# Mutating a minibinder against a TetR/AcrR family regulator

The target is a TetR/AcrR family transcriptional regulator from Schaedlerella.

Target sequence: MAGVGRTSFYRNYKEKEDIVKAYVERLFQDWVNKYKETPDLPAREVVWIVFSHFEAHRDFYTLLNERGLVYLLKDIILNLCGFNPEQEMRAAYSSAYVAFFLYGWIEVWFRRGMKDTAEELIAYLPQ

Starting binder: MSEEERDAEYEEEELARFLIELLEDFPDDEAFKIVKKIIEGFEEGDDEEFYEELKELAEELIEKQ

Folding the sequences together gives this model.
């Protein structure tokens, strides 16, 4: 069919986003499994785990940041914190509170050029 | 939406699902090759060469399994 046969896979951001998210989720799973046995993690430990993960995969996250794709991490962080919109109200807003605190720090960190260390970040948080 | 556009979108969805399943089975460095190509070309429109290169890379990785 003349003039109609474009391949929209490379123009369909949804499919491209899903592939990148799947890879990121895999990287997080490998990292988080090392710390999975600690229940009720305090904010300091959550920040340490997440930012140490970013440092362990710095080349990948630098690429993600350079291409303006950090926004893809939001849903991953929500899932990591256990957010589900079908939860009871208290559980939904509690998990979202943690997730959006974390994602807010992630956005700032990337906008600051990934230069702040996990050690520096946890110094602002109580044990 | 024409039947041809619908068929093309279906094929693209299948390719995306296929790649996601493959990424779960690949070593990290091999999976990164696919993901890096997608990220580097994220803003590009339809490019038959890019699409074919991505399929060829996936096929090569499958053959290594």
């Amino acid at each position: 069919m003349a003039g109609v046969g474009r391949t929209s896979f490379y123009r369909n951001y949804k499919e491209k986003e899903d592939i990148v998210k799947a890879y990121v989720e895999r990287l997080f799973q490998d990292w988080v499994n090392k710390y999975k046995e600690t229940p009720d993690l305090p904010a300091r430990e959550v920040v340490w785990i997440v930012f140490s993960h970013f440092e362990a995969h710095r080349d990948f996250y630098t690429l993600l940041n350079e291409r303006g794709l950090v926004y893809l991490l939001k849903d991953i962080i929500l899932n990591l914190c256990g957010f589900n919109p079908e939860q009871e109200m208290r559980a939904a807003y509690s998990s979202a509170y943690v997730a959006f605190f974390l994602y807010g720090w992630i956005e700032v960190w990337f906008r600051r050029g990934m230069k702040d260390t996990a050690e520096e970040l946890i110094a602002y948080l109580p044990q | 939406m024409s039947e041809e556009e619908r068929d093309a979108e279906y094929e693209e969805e299948e390719l995306a699902r296929f790649l996601i399943e493959l990424l779960e089975d690949f070593p990290d460095d091999e999976a990164f090759k696919i993901v890096k190509k997608i990220i580097e070309g994220f803003e590009e429109g339809d490019d038959e060469e890019f699409y074919e290169e991505l399929k060829e890379l996936a096929e090569e990785l499958i053959e290594k399994q």

All structures and binding effects described here are computed, and none has been measured.

## E to Q at position 24, L to Y at position 54

Binder E24, in helix 1, grazes target R26, while L54, in helix 3, rests on target Y10. Mutating both is predicted to weaken binding greatly, so the starting design remains the running best. The variant has no reliable modelled placement. Tyrosine may be too bulky here, but either mutation could be responsible.

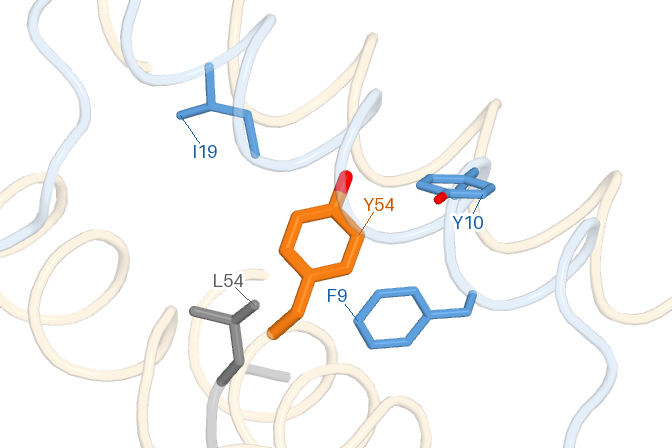
Binder position 54 changes from L (gray) to Y (orange) near target F9, Y10 and I19 (blue). The close-ups each come from a single predicted structure, whose polar contacts are dashed; a bond that most other predictions lack is treated as absent in the text.

## F to W at position 42, D to L at position 47

Both binder residues lie in the loop after helix 2. F42 nestles against target Y13, K16, E17 and L69 and forms a backbone hydrogen bond with K16; D47 has no lasting contact. Predicted binding is essentially unchanged, and neither mutation is kept. W42 preserves those contacts and adds target V20, while L47 only brushes target N12. Elsewhere, binder V35 loses V20 and binder D28 gains target L27, so gains and losses may cancel.

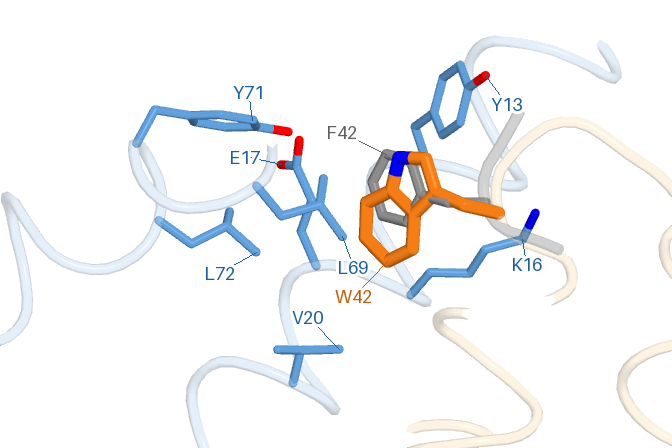
F to W at position 42, with target Y13, K16, E17, V20 and L69.

## I to W at position 39, E to D at position 44

Binder I39, in helix 2, sits among target V20, F60, L63, R67 and L69. Loop residue E44 makes a backbone hydrogen bond with target K16. This variant is expected to be a far weaker binder and is discarded. Its position on the target is uncertain. Tryptophan plausibly overfills the mostly hydrophobic site, though a cost from D44 cannot be excluded.

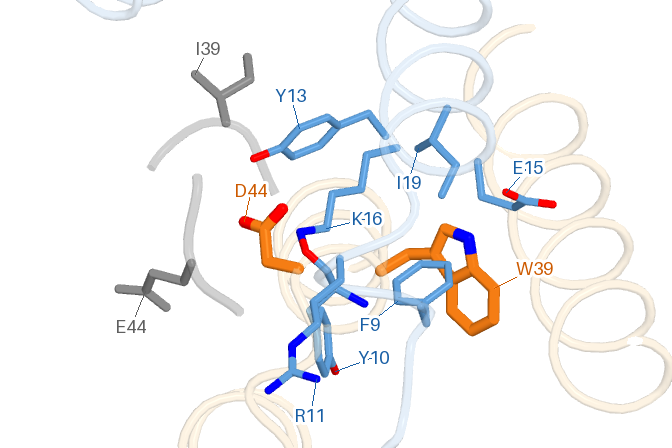
I to W at position 39 and E to D at position 44, overlaid on the earlier pose near target Y13, K16 and I19.

## E to Q at position 5, L to K at position 19

In binder helix 1, E5 touches target V4 and L19 touches target I19. The mutations are predicted to destabilize the complex and are dropped. Q5 lets go of V4, and although K19 still meets I19, the binder shifts and helix 1 loses contacts with target E15 and D18. A charged side chain may be a poor partner for isoleucine.

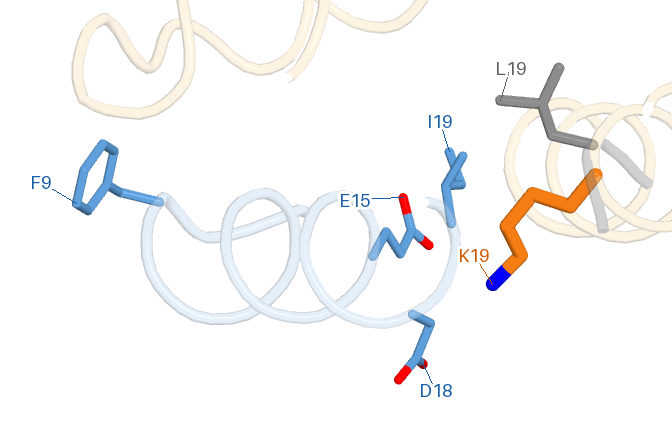
L to K at position 19, with target E15, D18 and I19.

## F to L at position 50, L to F at position 54

Binder F50 and L54 both lean on target Y10 from helix 3. With the two swapped, predicted binding is much weaker, and the running best stands. Neither new residue holds Y10, and F54 merely skims target I19. The placement of each shape seems to matter more than overall hydrophobicity.

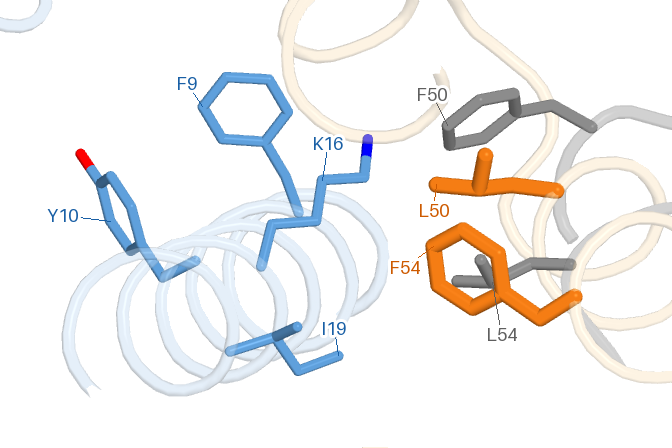
F to L at position 50 and L to F at position 54, near target F9, Y10 and I19.

## E to I at position 13

Binder E13, in helix 1, lies against target E15, bringing like charges together. Isoleucine is predicted to weaken binding and is not retained. I13 trades that side-chain contact for a backbone hydrogen bond with E15, and binder V35 loses target V20. Removing the repulsion is apparently not enough, perhaps because a branched, nonpolar residue suits this polar spot poorly.

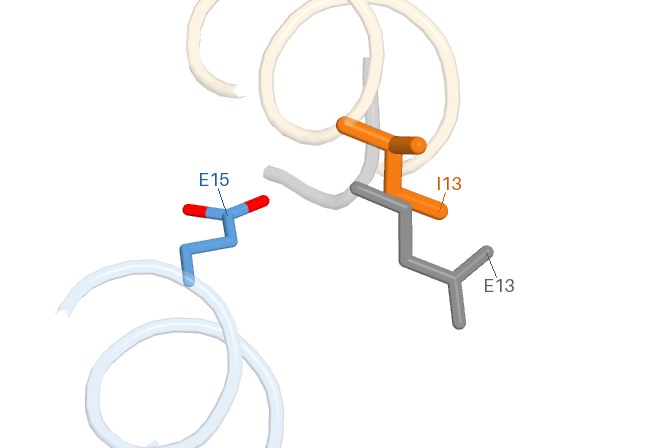
E to I at position 13, beside target E15.

## E to I at position 52, L to M at position 54

In binder helix 3, E52 makes no consistent target contact and L54 touches target Y10. The pair is predicted to destabilize the complex severely and is set aside. No dependable binding arrangement emerges. Every variant that replaces L54 has fared badly, suggesting that leucine matters, although each carries a second mutation.

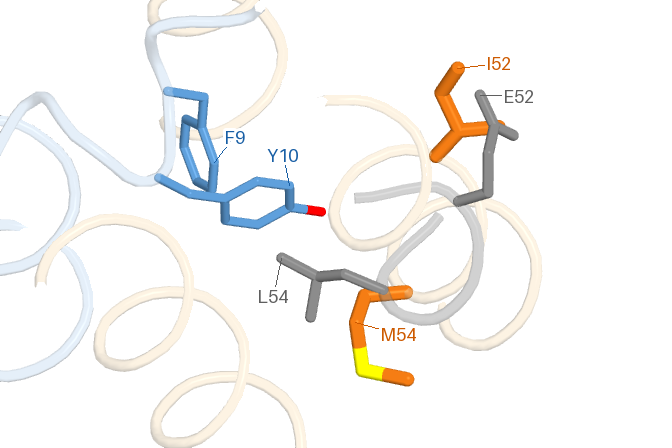
E to I at position 52 and L to M at position 54, superimposed on the earlier pose near target F9 and Y10.

## L to I at position 23, A to Y at position 31

Binder L23, in helix 1, forms a backbone hydrogen bond with target R26, and A31, in helix 2, lies against target Y23. Predicted binding is far weaker, so the starting design stays. The model finds no convincing placement. Alanine lets helices approach closely, and tyrosine may leave too little room, though I23 could contribute.

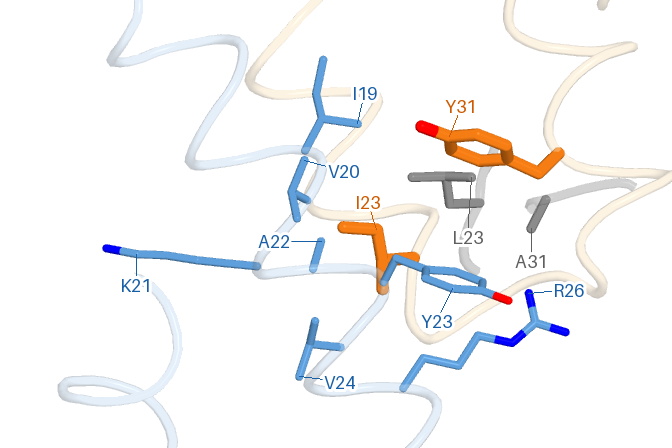
L to I at position 23 and A to Y at position 31, overlaid on the earlier pose near target A22, Y23 and R26.

## F to L at position 26, E to L at position 40

Binder F26, in the first loop, makes a backbone hydrogen bond with target R26. E40, in helix 2, makes one with target R67 and also lies against it. The two leucines are predicted to strengthen binding, and this variant becomes the running best. Both hydrogen bonds survive, while the packing against R67 disappears. These contacts do not explain the gain or show which mutation supplies it.

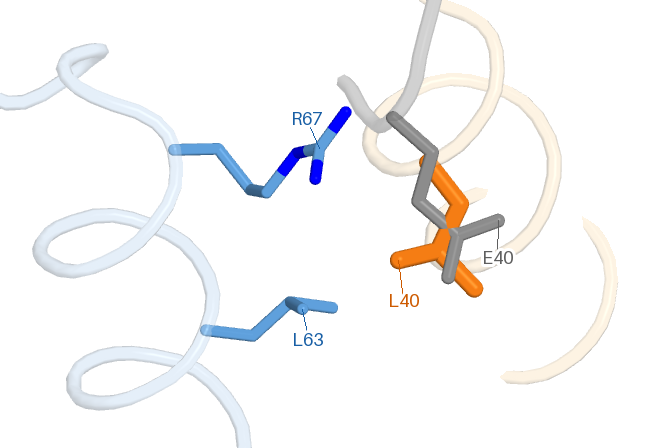
E to L at position 40, with target L63 and R67.

## F to W at position 42

Binder loop residue F42 still contacts target Y13, K16, E17 and L69. Tryptophan alone is predicted to stabilize the complex and joins L26 and L40 in the running best. W42 again adds target V20, so its larger ring probably fills the site better. Binder F32, V35 and E43 gain contacts with target D59, F60 and Y13, respectively, while binder G41 loses a hydrogen bond to K16. The earlier neutral result could reflect either L47 or the different background.

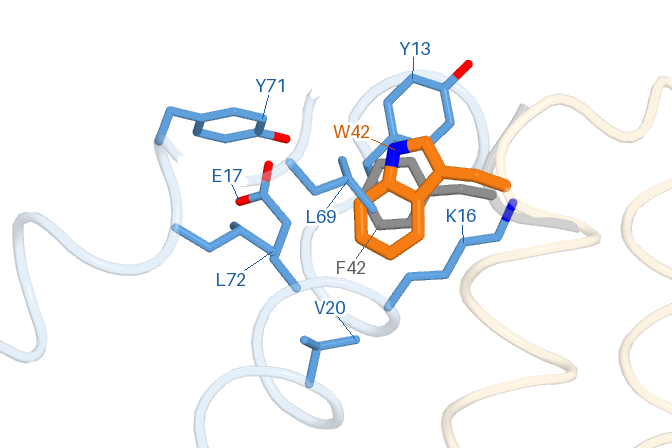
F to W at position 42, among target Y13, K16, E17, V20 and L69.

## E to I at position 12, L to W at position 40

In the running best, E12 in helix 1 lightly touches target E15, while L40 meets target L63 and keeps its backbone bond to R67. The variant is expected to be a weaker binder and is not carried forward. I12 settles against target N12 and E15, and W40 adds no partner. Covering polar groups with isoleucine may be costly, but the mutations are not separated.

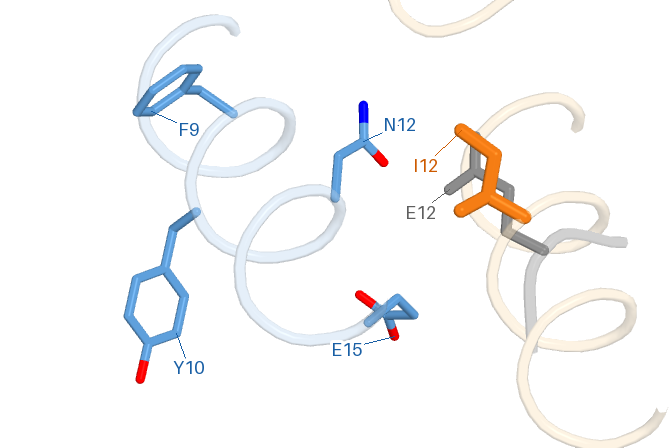
E to I at position 12, near target N12 and E15.

## L to T at position 23, P to W at position 27

Binder L23 hydrogen-bonds through the backbone to target R26, which loop residue P27 only grazes. Predicted binding is substantially weaker, and both mutations are dropped. The new residues keep these contacts, but the binder moves and its V35 loses target F60. Losing proline's rigidity, or putting polar threonine at the interface, might disturb the turn between the helices.

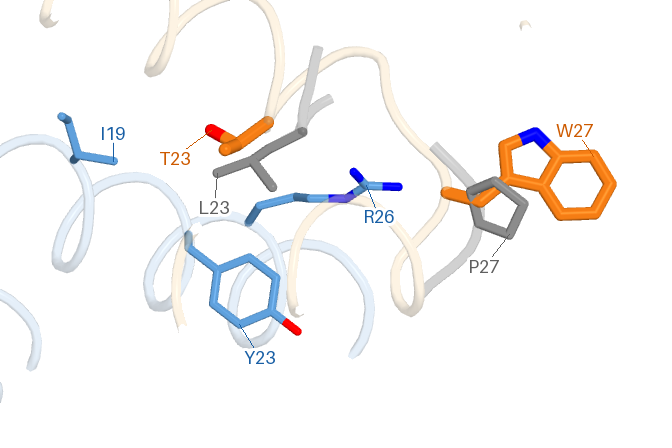
L to T at position 23 and P to W at position 27, near target I19, Y23 and R26.

## A to L at position 31, Y to H at position 51

Binder A31 touches target Y23, whereas Y51, in helix 3, now has no persistent contact. These mutations are predicted to weaken binding sharply, leaving the running best unchanged. L31 adds target R26, and H51 meets target Y10 and hydrogen-bonds to target E15. Yet the binder shifts, and its A16 and L19 lose target I19. As with tyrosine, extra bulk at position 31 may pry the surfaces apart.

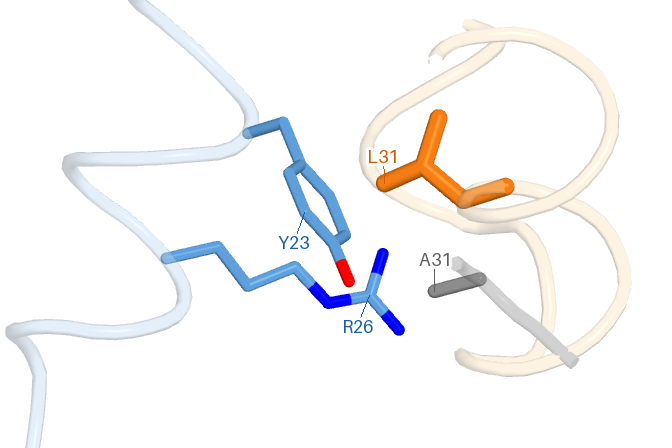
A to L at position 31, with target Y23 and R26.

## A to R at position 8

Binder A8, in helix 1, has no regular contact with the target. Arginine leaves predicted binding about the same and is not adopted. R8 finds no steady partner either, which probably explains the indifference.

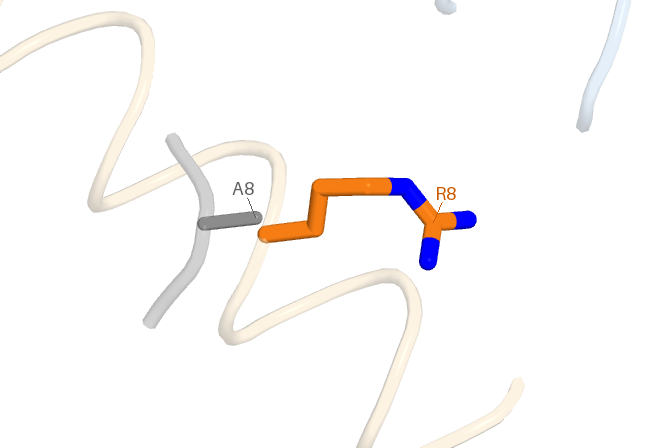
A to R at position 8, with no target residue close enough to draw.

## E to K at position 13, L to V at position 23

In binder helix 1, E13 still faces the like charge of target E15, and L23 makes its backbone bond to target R26. Predicted binding is stronger, and both mutations enter the running best. K13 lies against E15 without repulsion, though no salt bridge appears. V23 keeps the backbone bond and adds target Y23, while binder A16 and F32 lose target I19 and D59. Unlike isoleucine, lysine offers E15 a complementary charge and a flexible chain, which may help, but V23 could also account for the gain.

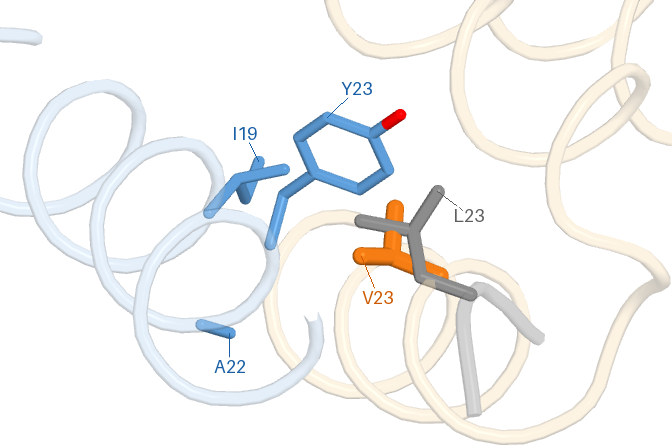
L to V at position 23, with target I19, A22 and Y23.

## I to M at position 38

Binder I38, in helix 2, rests against target K16 and I19. Methionine is predicted to destabilize the complex, so isoleucine stays. M38 touches the same residues, but binder K13 loses target E15. The more flexible side chain may hold the interface less firmly.

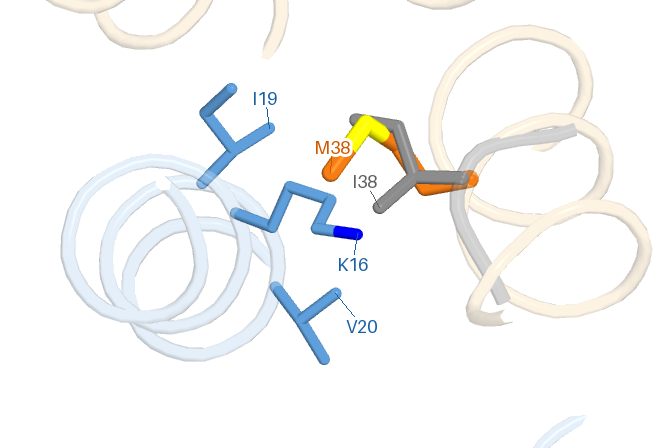
I to M at position 38, with target K16, I19 and V20.

## The overall best design

The best design carries K13, V23, L26, L40 and W42. It is expected to be a far stronger binder than the starting design, and its interface is modelled with confidence.

Final sequence: MSEEERDAEYEEKELARFLIELVEDLPDDEAFKIVKKIILGWEEGDDEEFYEELKELAEELIEKQ

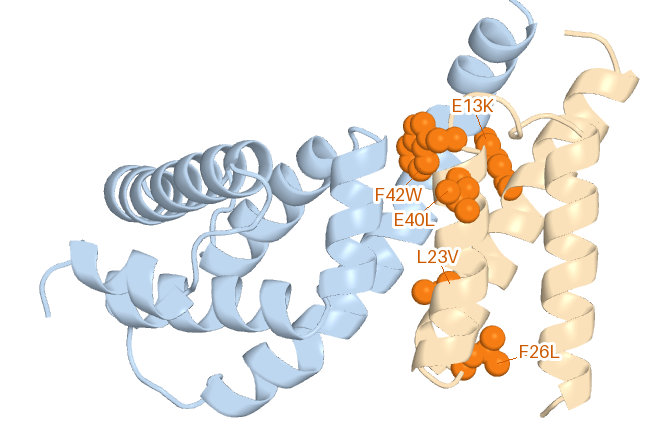
The whole final complex, with the target pale blue, the binder pale orange and the mutated side chains as orange spheres.

## What this target wants from a binder

The predictions favor a hydrophobic face on binder helix 2. A31, F32, V35, I38 and I39 together cover target I19, V20, Y23, F60, L63 and L69. Position 31 appears to need a small side chain, and isoleucine is preferred at 38 and probably at 39. In the following loop, position 42 favors tryptophan, which reaches target V20 as well as K16, E17 and L69.

On binder helix 1, nonpolar L19 and I20 cover target I19. Lysine at 13, facing target E15, is favored together with valine at 23, beside target Y23. Leucines at 26 and 40, also favored as a pair, preserve backbone hydrogen bonds to target R26 and R67.

The predictions argue against isoleucine at binder position 13 and methionine at 38. Paired mutations suggest, less certainly, avoiding bulk at 31 and 39, charge at 19, and replacement of P27, F50 or L54, even though helix 3 makes no steady target contact in the final model.